Side-chain changes in a nanobody directed at a BON domain-containing protein

The target is a BON domain-containing protein from an unclassified Methylobacterium.

Target sequence: MAKNSSGSRGKTNPEIEPAYRALVLGKDGSLVGSVRLDSRNDEEACARAKALVDGHAIELWQGVRFIEHFPMGD

Starting nanobody, numbered sequentially along the chain: EVQLQASGGGLVQPGGSLRLSCAASGITVSDHIMSWYRQAPGKQREVVATIYPGGRTRYQDSVEGRFTISRDMAKNTVYLQMNSLKPEDTAVYFCNAFDLSGDGNQYWGQGTQVTVSS

Here is the predicted structure of the unmutated complex.
């Protein structure tokens, strides 16, 4: 991004935006795996990350930008 | 090639302190999720402390308030300051880096032994 657009939440700039990634967390907070998401914006990425919650908490990132932590369902 | 070189382990009495260092090459520590893990004999490897891009930190409950993870960007190095050490902290400690961009690779350093014994 030529401009500082850290507030570009919910949109992907195709020229410079890194891919979305869902981190799969163990119960102790360890990183057990990750899934690259080919999502077009934060809203779509969040929906996909939330759907991955299954016995593990999920953290959604775009490159080094933290988006959201989805706790393990009870 | 990515290399993580952990050092600073040793033998210390209960209540003592040690500082572990993880010197990185081939990556930039501020762009990665950097963690210290430990593994005691007969136990599974467990995460001890993590520092994220942006500087947020997370600690295992048993070490919070005693251990501090930090990094020095000029030296491309991550530290674990371990204070008020207990025999239960005895383990091999490993540095880990996770690449949030690219292919999502994880990198592991060699372990450094920490022994807390009276």
């Amino acid at each position: 991004m030529a401009k500082n657009s850290s507030g570009s939440r919910g949109k992907t700039n195709p020229e410079i935006e890194p891919a979305y990634r869902a981190l799969v967390l163990g119960k102790d907070g360890s990183l057990v795996g990750s899934v690259r998401l080919d999502s077009r914006n934060d809203e779509e990425a969040c929906a996909r990350a939330k759907a991955l919650v299954d016995g593990h908490a999920i953290e959604l990132w775009q490159g080094v930008r933290f988006i959201e932590h989805f706790p393990m369902g009870d | 090639e990515v290399q993580l070189q952990a050092s600073g382990g040793g033998l210390v009495q209960p209540g003592g302190s040690l500082r572990l260092s993880c010197a990185a090459s081939g990556i930039t520590v501020s762009d990665h999720i950097m963690s210290w893990y430990r593994q005691a004999p007969g136990k599974q490897r467990e995460v001890v402390a993590t520092i994220y891009p942006g500087g947020r930190t997370r600690y295992q409950d048993s070490v919070e308030g005693r251990f501090t993870i930090s990094r020095d960007m000029a030296k491309n190095t991550v530290y674990l300051q371990m204070n008020s050490l207990k025999p239960e902290d005895t383990a091999v400690y490993f540095c880990n880096a996770f690449d949030l961009s690219g292919d999502g690779n994880q990198y592991w350093g060699q372990g450094t032994q920490v022994t807390v014994s009276s």

All structures and binding effects described here are predicted by computation, and none has been measured.

1. The first variant changes binder aspartate 31 to isoleucine in CDR1, where the aspartate only grazes target Val64. After this mutation, the binder is predicted to bind much as before, and the starting sequence remains the working design. Isoleucine also just brushes Val64, probably too lightly for a nonpolar side chain to offer any advantage.

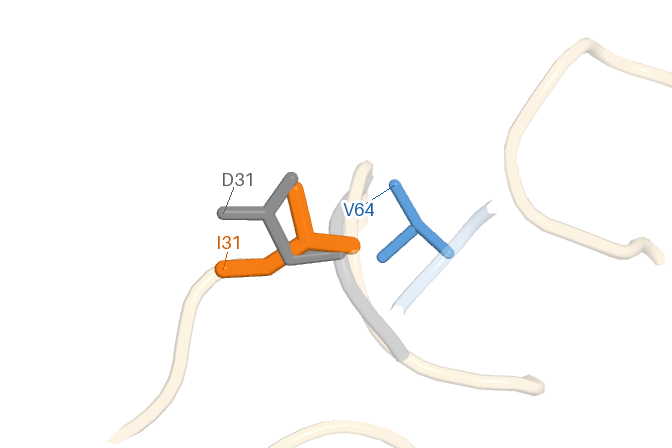
Aspartate 31 to isoleucine beside target Val64, with the old side chain gray, the new one orange and the target blue. Dashes in these pictures mark polar contacts in a single prediction; the text counts only contacts that most of the models share.

2. This variant combines proline 53 to phenylalanine in CDR2 with phenylalanine 98 to tryptophan and serine 101 to glycine in CDR3. Pro53 rests on target Trp61 and Val64, Phe98 meets target Arg21, Leu23, Leu31 and Ser34, and Ser101 has no lasting partner. Computationally, the variant binds far less favorably than the working design. It cannot be placed reliably on the target; the two larger rings may crowd the interface, but their effects are not separated.

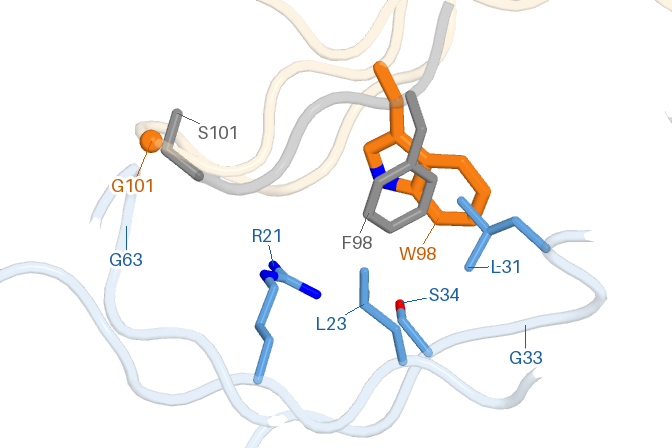
Phenylalanine 98 to tryptophan and serine 101 to glycine, with target Arg21, Leu23, Leu31, Ser34 and Gly63.

3. The mutations are tyrosine 52 to phenylalanine and arginine 56 to valine in CDR2, and leucine 100 to threonine in CDR3. Tyr52 lies against target Trp61, and Arg56 forms a salt bridge with target Glu59. Leu100 touches target Leu23, Trp61 and Val64, and its backbone hydrogen-bonds to Arg21. The set is classed as reducing predicted affinity. No dependable bound structure emerges, though losing a charge pair and some nonpolar surface could both contribute.

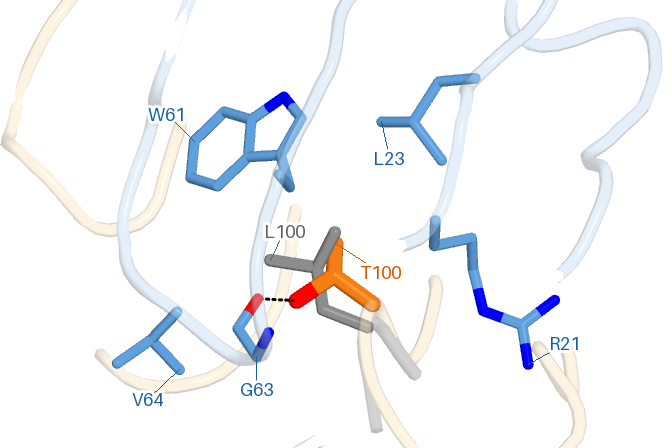
Leucine 100 to threonine, with target Arg21, Leu23, Trp61, Gly63 and Val64.

4. Histidine 32 to asparagine alters a CDR1 residue that has no persistent contact with the target. Grafting it onto the working design improves the predicted grip, and the mutation is carried forward. Asn32 finds no steady partner either, and binder Phe98 loses its contact with target Arg21, so the contacts do not explain the gain.

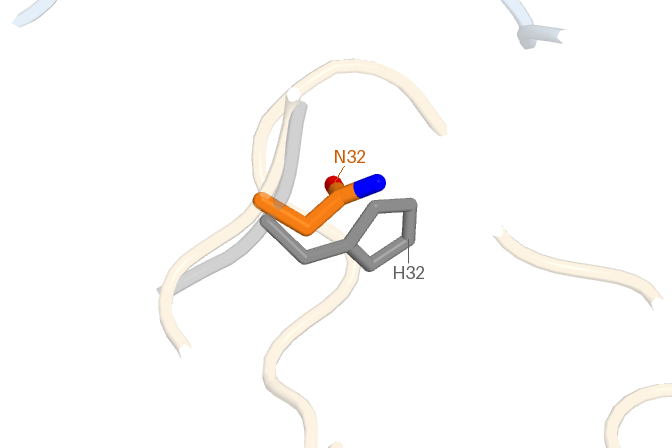
Histidine 32 to asparagine, with the old binder laid onto the new pose and no target residue near enough to draw.

5. Proline 53 to methionine replaces the compact ring that sits against target Trp61 and Val64. The computed verdict on this variant is strongly detrimental. Its position on the target is uncertain. Proline restricts the backbone and takes up little room, so a long, flexible methionine may disturb the shape of CDR2 or fit poorly against these residues.

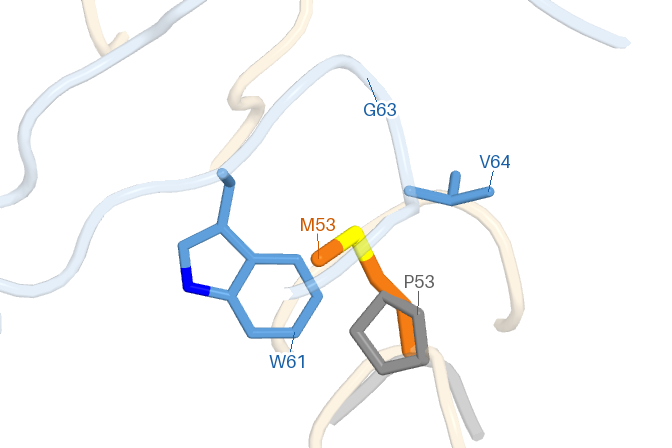
Proline 53 to methionine, laid onto the earlier design's pose, with target Trp61, Gly63 and Val64.

6. Threonine 28 to isoleucine in CDR1 accompanies aspartate 103 to glycine and glycine 104 to alanine in CDR3. Thr28 makes no stable contact, Asp103 skims target Arg21, and Gly104 skims target Arg21 and Ser34. After these mutations, the binder is expected to bind much more loosely. No credible complex is obtained. The faint original contacts do not account for so large a loss, although moving a glycine could change which shapes CDR3 can adopt.

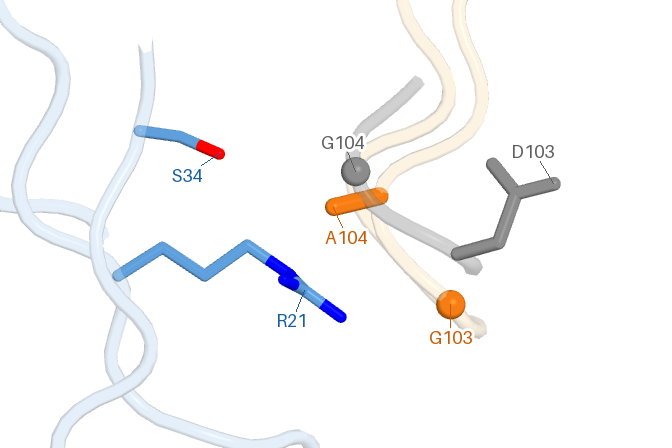
Glycine 104 to alanine and aspartate 103 to glycine, with target Arg21 and Ser34.

7. Three CDR2 mutations come together: tyrosine 52 to phenylalanine, proline 53 to phenylalanine and arginine 56 to isoleucine. Tyr52 and Pro53 share target Trp61, Pro53 also meets Val64, and Arg56 pairs with target Glu59. In the calculation, this binder compares very unfavorably with the working design. Both phenylalanines keep their predecessors' partners, but Ile56 lies against target Phe66, the salt bridge is gone and the binder shifts. Binder Phe98 trades target Leu23 for Gly33, while binder Asp31 and Leu100 part from target Val64 and Trp61, respectively. The remodelled CDR2 thus seems to unsettle the other loops.

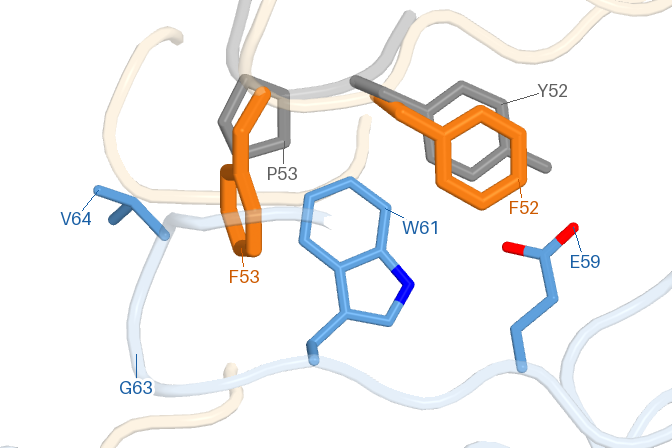
Proline 53 to phenylalanine and tyrosine 52 to phenylalanine, with target Glu59, Trp61, Gly63 and Val64.

8. Arginine 58 to tyrosine changes a CDR2 residue that pairs with target Glu59 in the starting complex but only brushes target Gly29 in the working design. The prediction marks this mutation as affinity-enhancing, and it is kept alongside Asn32. Tyr58 hydrogen-bonds to the backbone of target Asp28 and rests on Gly29. Glycine leaves the main chain exposed, which probably suits a flat ring tipped with a hydroxyl group.

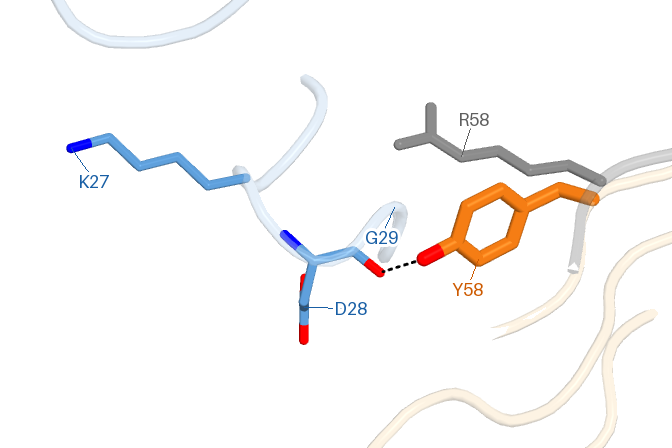
Arginine 58 to tyrosine, with target Lys27, Asp28 and Gly29.

9. Phenylalanine 98 to tyrosine adds a hydroxyl to the CDR3 ring that contacts target Leu23, Leu31 and Ser34. Introducing it into the working design loosens the modelled grip. Tyr98 retains Leu31 and Ser34 but loses Leu23, which suggests that a longer, more polar ring sits less well against this pair of leucines.

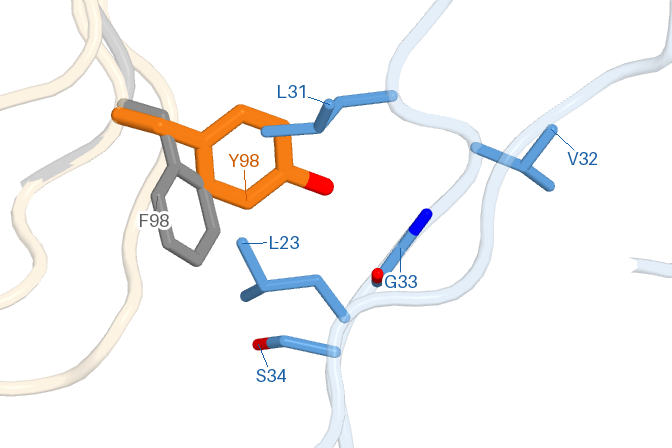
Phenylalanine 98 to tyrosine, with target Leu23, Leu31, Val32, Gly33 and Ser34.

10. Tyrosine 52 to glycine removes the binder side chain that leans on target Trp61. The variant is judged highly detrimental to predicted binding. It has no well-defined bound arrangement. Loss of aromatic packing is a plausible cause, and glycine may also make CDR2 more mobile.

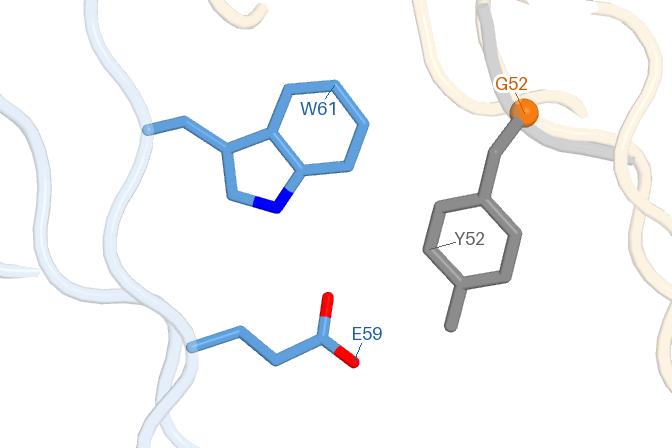
Tyrosine 52 to glycine, laid onto the earlier design's pose, with target Glu59 and Trp61.

11. Tyrosine 52 to isoleucine puts a branched aliphatic group in place of the same ring beside target Trp61. After the exchange, predicted binding is far weaker. The new contacts cannot be assigned with confidence. Taken with the glycine variant, this suggests that nonpolar character alone is insufficient and that the shape or reach of tyrosine matters.

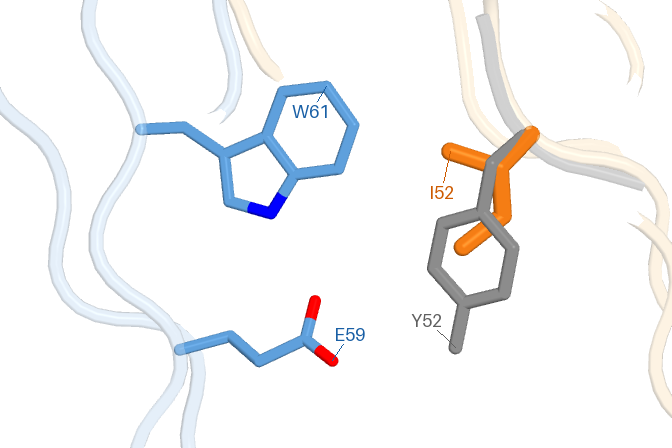
Tyrosine 52 to isoleucine, laid onto the earlier design's pose, with target Glu59 and Trp61.

12. This variant joins tyrosine 52 to valine with leucine 100 to asparagine and glutamine 106 to valine. Tyr52 contacts target Trp61, Leu100 now meets target Leu23, Trp61 and Gly63, and Gln106 in CDR3 hydrogen-bonds to the backbone of target Leu31. Computationally, it binds far worse than the working design. No trustworthy placement is found. Each mutation could cost an interaction, so the loss cannot be assigned to any one.

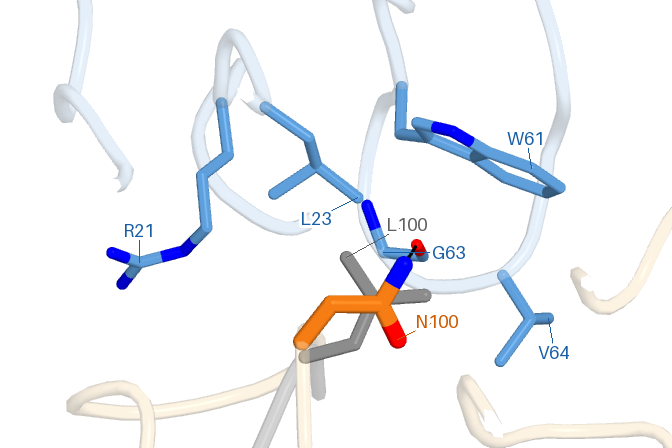
Leucine 100 to asparagine, with target Arg21, Leu23, Trp61, Gly63 and Val64.

13. The mutations are arginine 56 to methionine, tyrosine 58 to isoleucine and serine 101 to arginine. Arg56 pairs with target Glu59, Tyr58 engages target Asp28 and Gly29, and Ser101 lightly touches target Val64. The combination is classed as sharply reducing predicted affinity. Its binding geometry is unresolved. Methionine cannot form the salt bridge and isoleucine lacks the hydroxyl, either of which may matter, as may the bulk of Arg101.

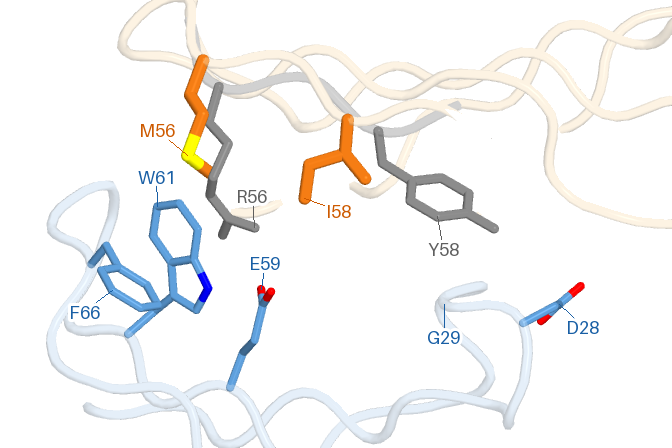
Arginine 56 to methionine and tyrosine 58 to isoleucine, with target Asp28, Gly29, Glu59, Trp61 and Phe66.

14. CDR3 receives phenylalanine 98 to leucine, leucine 100 to isoleucine and aspartate 103 to serine. Phe98 lies on target Leu23, Leu31 and Ser34, Leu100 lies on target Leu23, Trp61 and Gly63, and Asp103 grazes target Arg21. Grafting the set onto the working design greatly improves its predicted grip, and all three are carried forward. Leu98 keeps both target leucines, Ile100 keeps Trp61, and Ser103 makes a backbone hydrogen bond to Arg21. Elsewhere, binder Ile33 gains contact with target Leu23 and binder Ser101 with target Gly63, while binder Tyr37 regains its starting hydrogen bond to the target Leu31 backbone. The reshaped loop may let its neighbors seat better, but no single mutation can be credited.

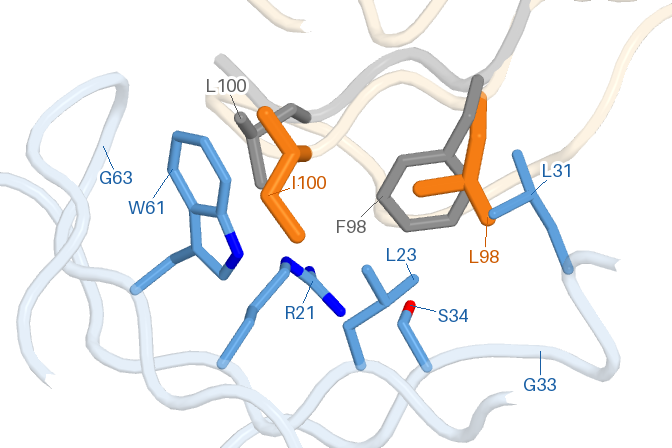
Leucine 100 to isoleucine and phenylalanine 98 to leucine, with target Arg21, Leu23, Leu31, Ser34, Trp61 and Gly63.

15. Tyrosine 58 to arginine, leucine 98 to phenylalanine and isoleucine 100 to leucine restore three starting residues. Tyr58 holds target Asp28 and Gly29, Leu98 touches target Leu23 and Leu31, and Ile100 touches target Trp61. The computed verdict is severely detrimental. Arg58 merely skims target Lys27 and Gly29. Phe98 and Leu100 regain target Ser34 and Gly63, respectively, but binder Ile33 loses Leu23 and binder Ser101 loses Gly63. The restored CDR3 residues may make their extra contacts at their neighbors' expense, and the retained Ser103 does not offset the three reversions.

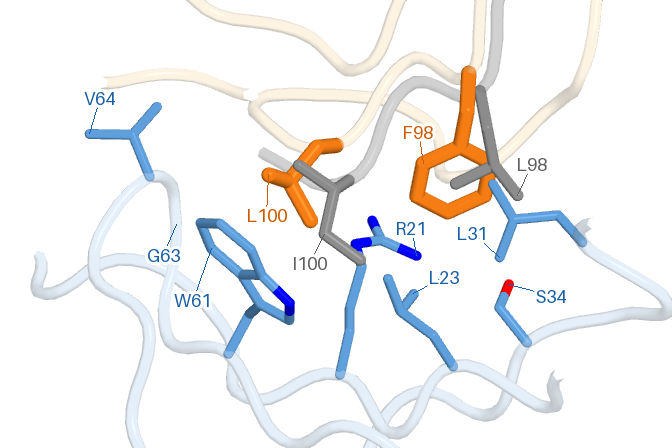
Leucine 98 to phenylalanine and isoleucine 100 to leucine, with target Leu23, Leu31, Ser34, Trp61 and Gly63.

16. Glutamine 106 to valine, now made alone, replaces a binder residue that hydrogen-bonds to the backbone of target Leu31 and Val32. After this mutation, the binder is predicted to hold far more loosely. No reliable bound structure results. Valine is shorter and has no side-chain amide, so the loss of those bonds is a likely explanation.

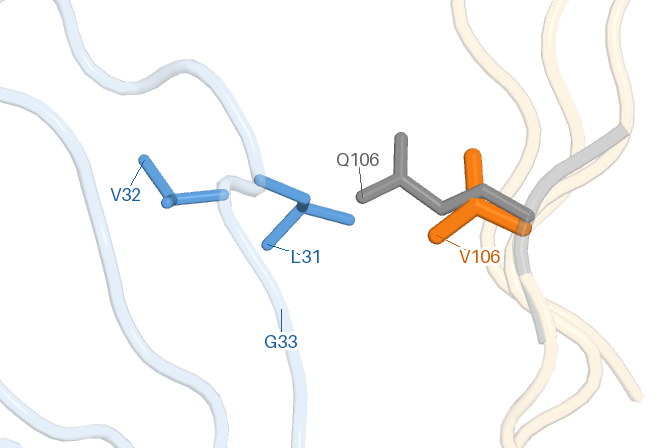
Glutamine 106 to valine, with target Leu31, Val32 and Gly33.

17. Isoleucine 100 to threonine changes the CDR3 residue resting on target Trp61. By computation, the variant binds much less favorably than the working design. Its placement remains in doubt. Threonine branches as isoleucine does but is smaller and polar, which points to a need for nonpolar bulk here, in keeping with the earlier combinations containing threonine or asparagine.

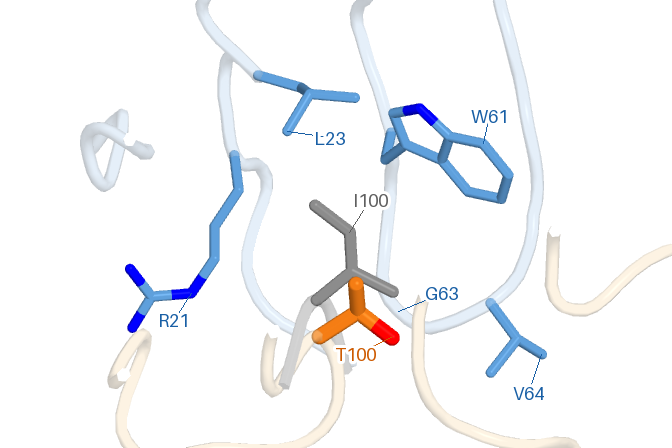
Isoleucine 100 to threonine, laid onto the earlier design's pose, with target Arg21, Leu23, Trp61, Gly63 and Val64.

The best design overall is variant 14, which carries histidine 32 to asparagine, arginine 58 to tyrosine, phenylalanine 98 to leucine, leucine 100 to isoleucine and aspartate 103 to serine. It is predicted to bind far better than the starting nanobody, and its interface is modelled with confidence.

Final sequence: EVQLQASGGGLVQPGGSLRLSCAASGITVSDNIMSWYRQAPGKQREVVATIYPGGRTYYQDSVEGRFTISRDMAKNTVYLQMNSLKPEDTAVYFCNALDISGSGNQYWGQGTQVTVSS

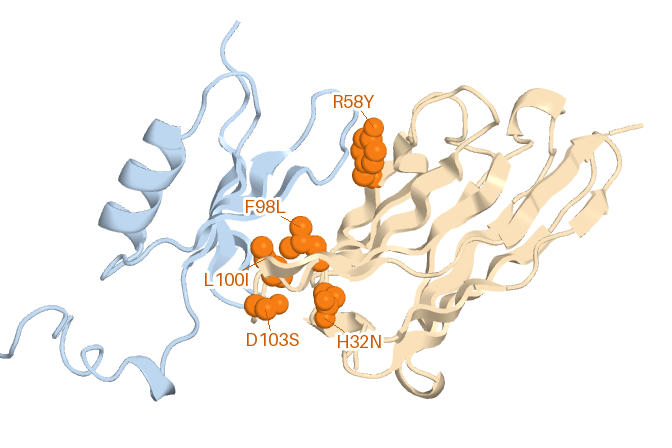
The whole final complex, with the target pale blue, the binder pale orange and the side chains that differ from the start as orange spheres.

The predictions favor a binder that covers two nonpolar patches with closely fitting side chains. Around target Trp61 and Val64, they prefer tyrosine at binder position 52, proline at 53 and a nonpolar residue such as isoleucine at 100. Against target Leu23 and Leu31, the favored design places Leu98 beside Ile33, although the benefit of Leu98 is seen only together with Ile100 and Ser103.

The favored polar contacts mostly involve backbone atoms. Binder Tyr58, Gln106 and framework Tyr37 bond to the target main chain at Asp28, Leu31 and Val32, while framework Val47 covers the target loop from Asp28 to Ser30. Binder residues 102 to 104 make backbone hydrogen bonds to target Arg21 and Ser34. Binder Arg56 supplies a positive charge opposite target Glu59, though it is never varied alone, and Asn32 is preferred for reasons the contacts leave open. In the binder, the predictions argue against larger rings at 98, polar side chains at 100, bulky replacements for Pro53, glycine or branched aliphatic residues at 52, and exchanging the amide of Gln106 for a short nonpolar group.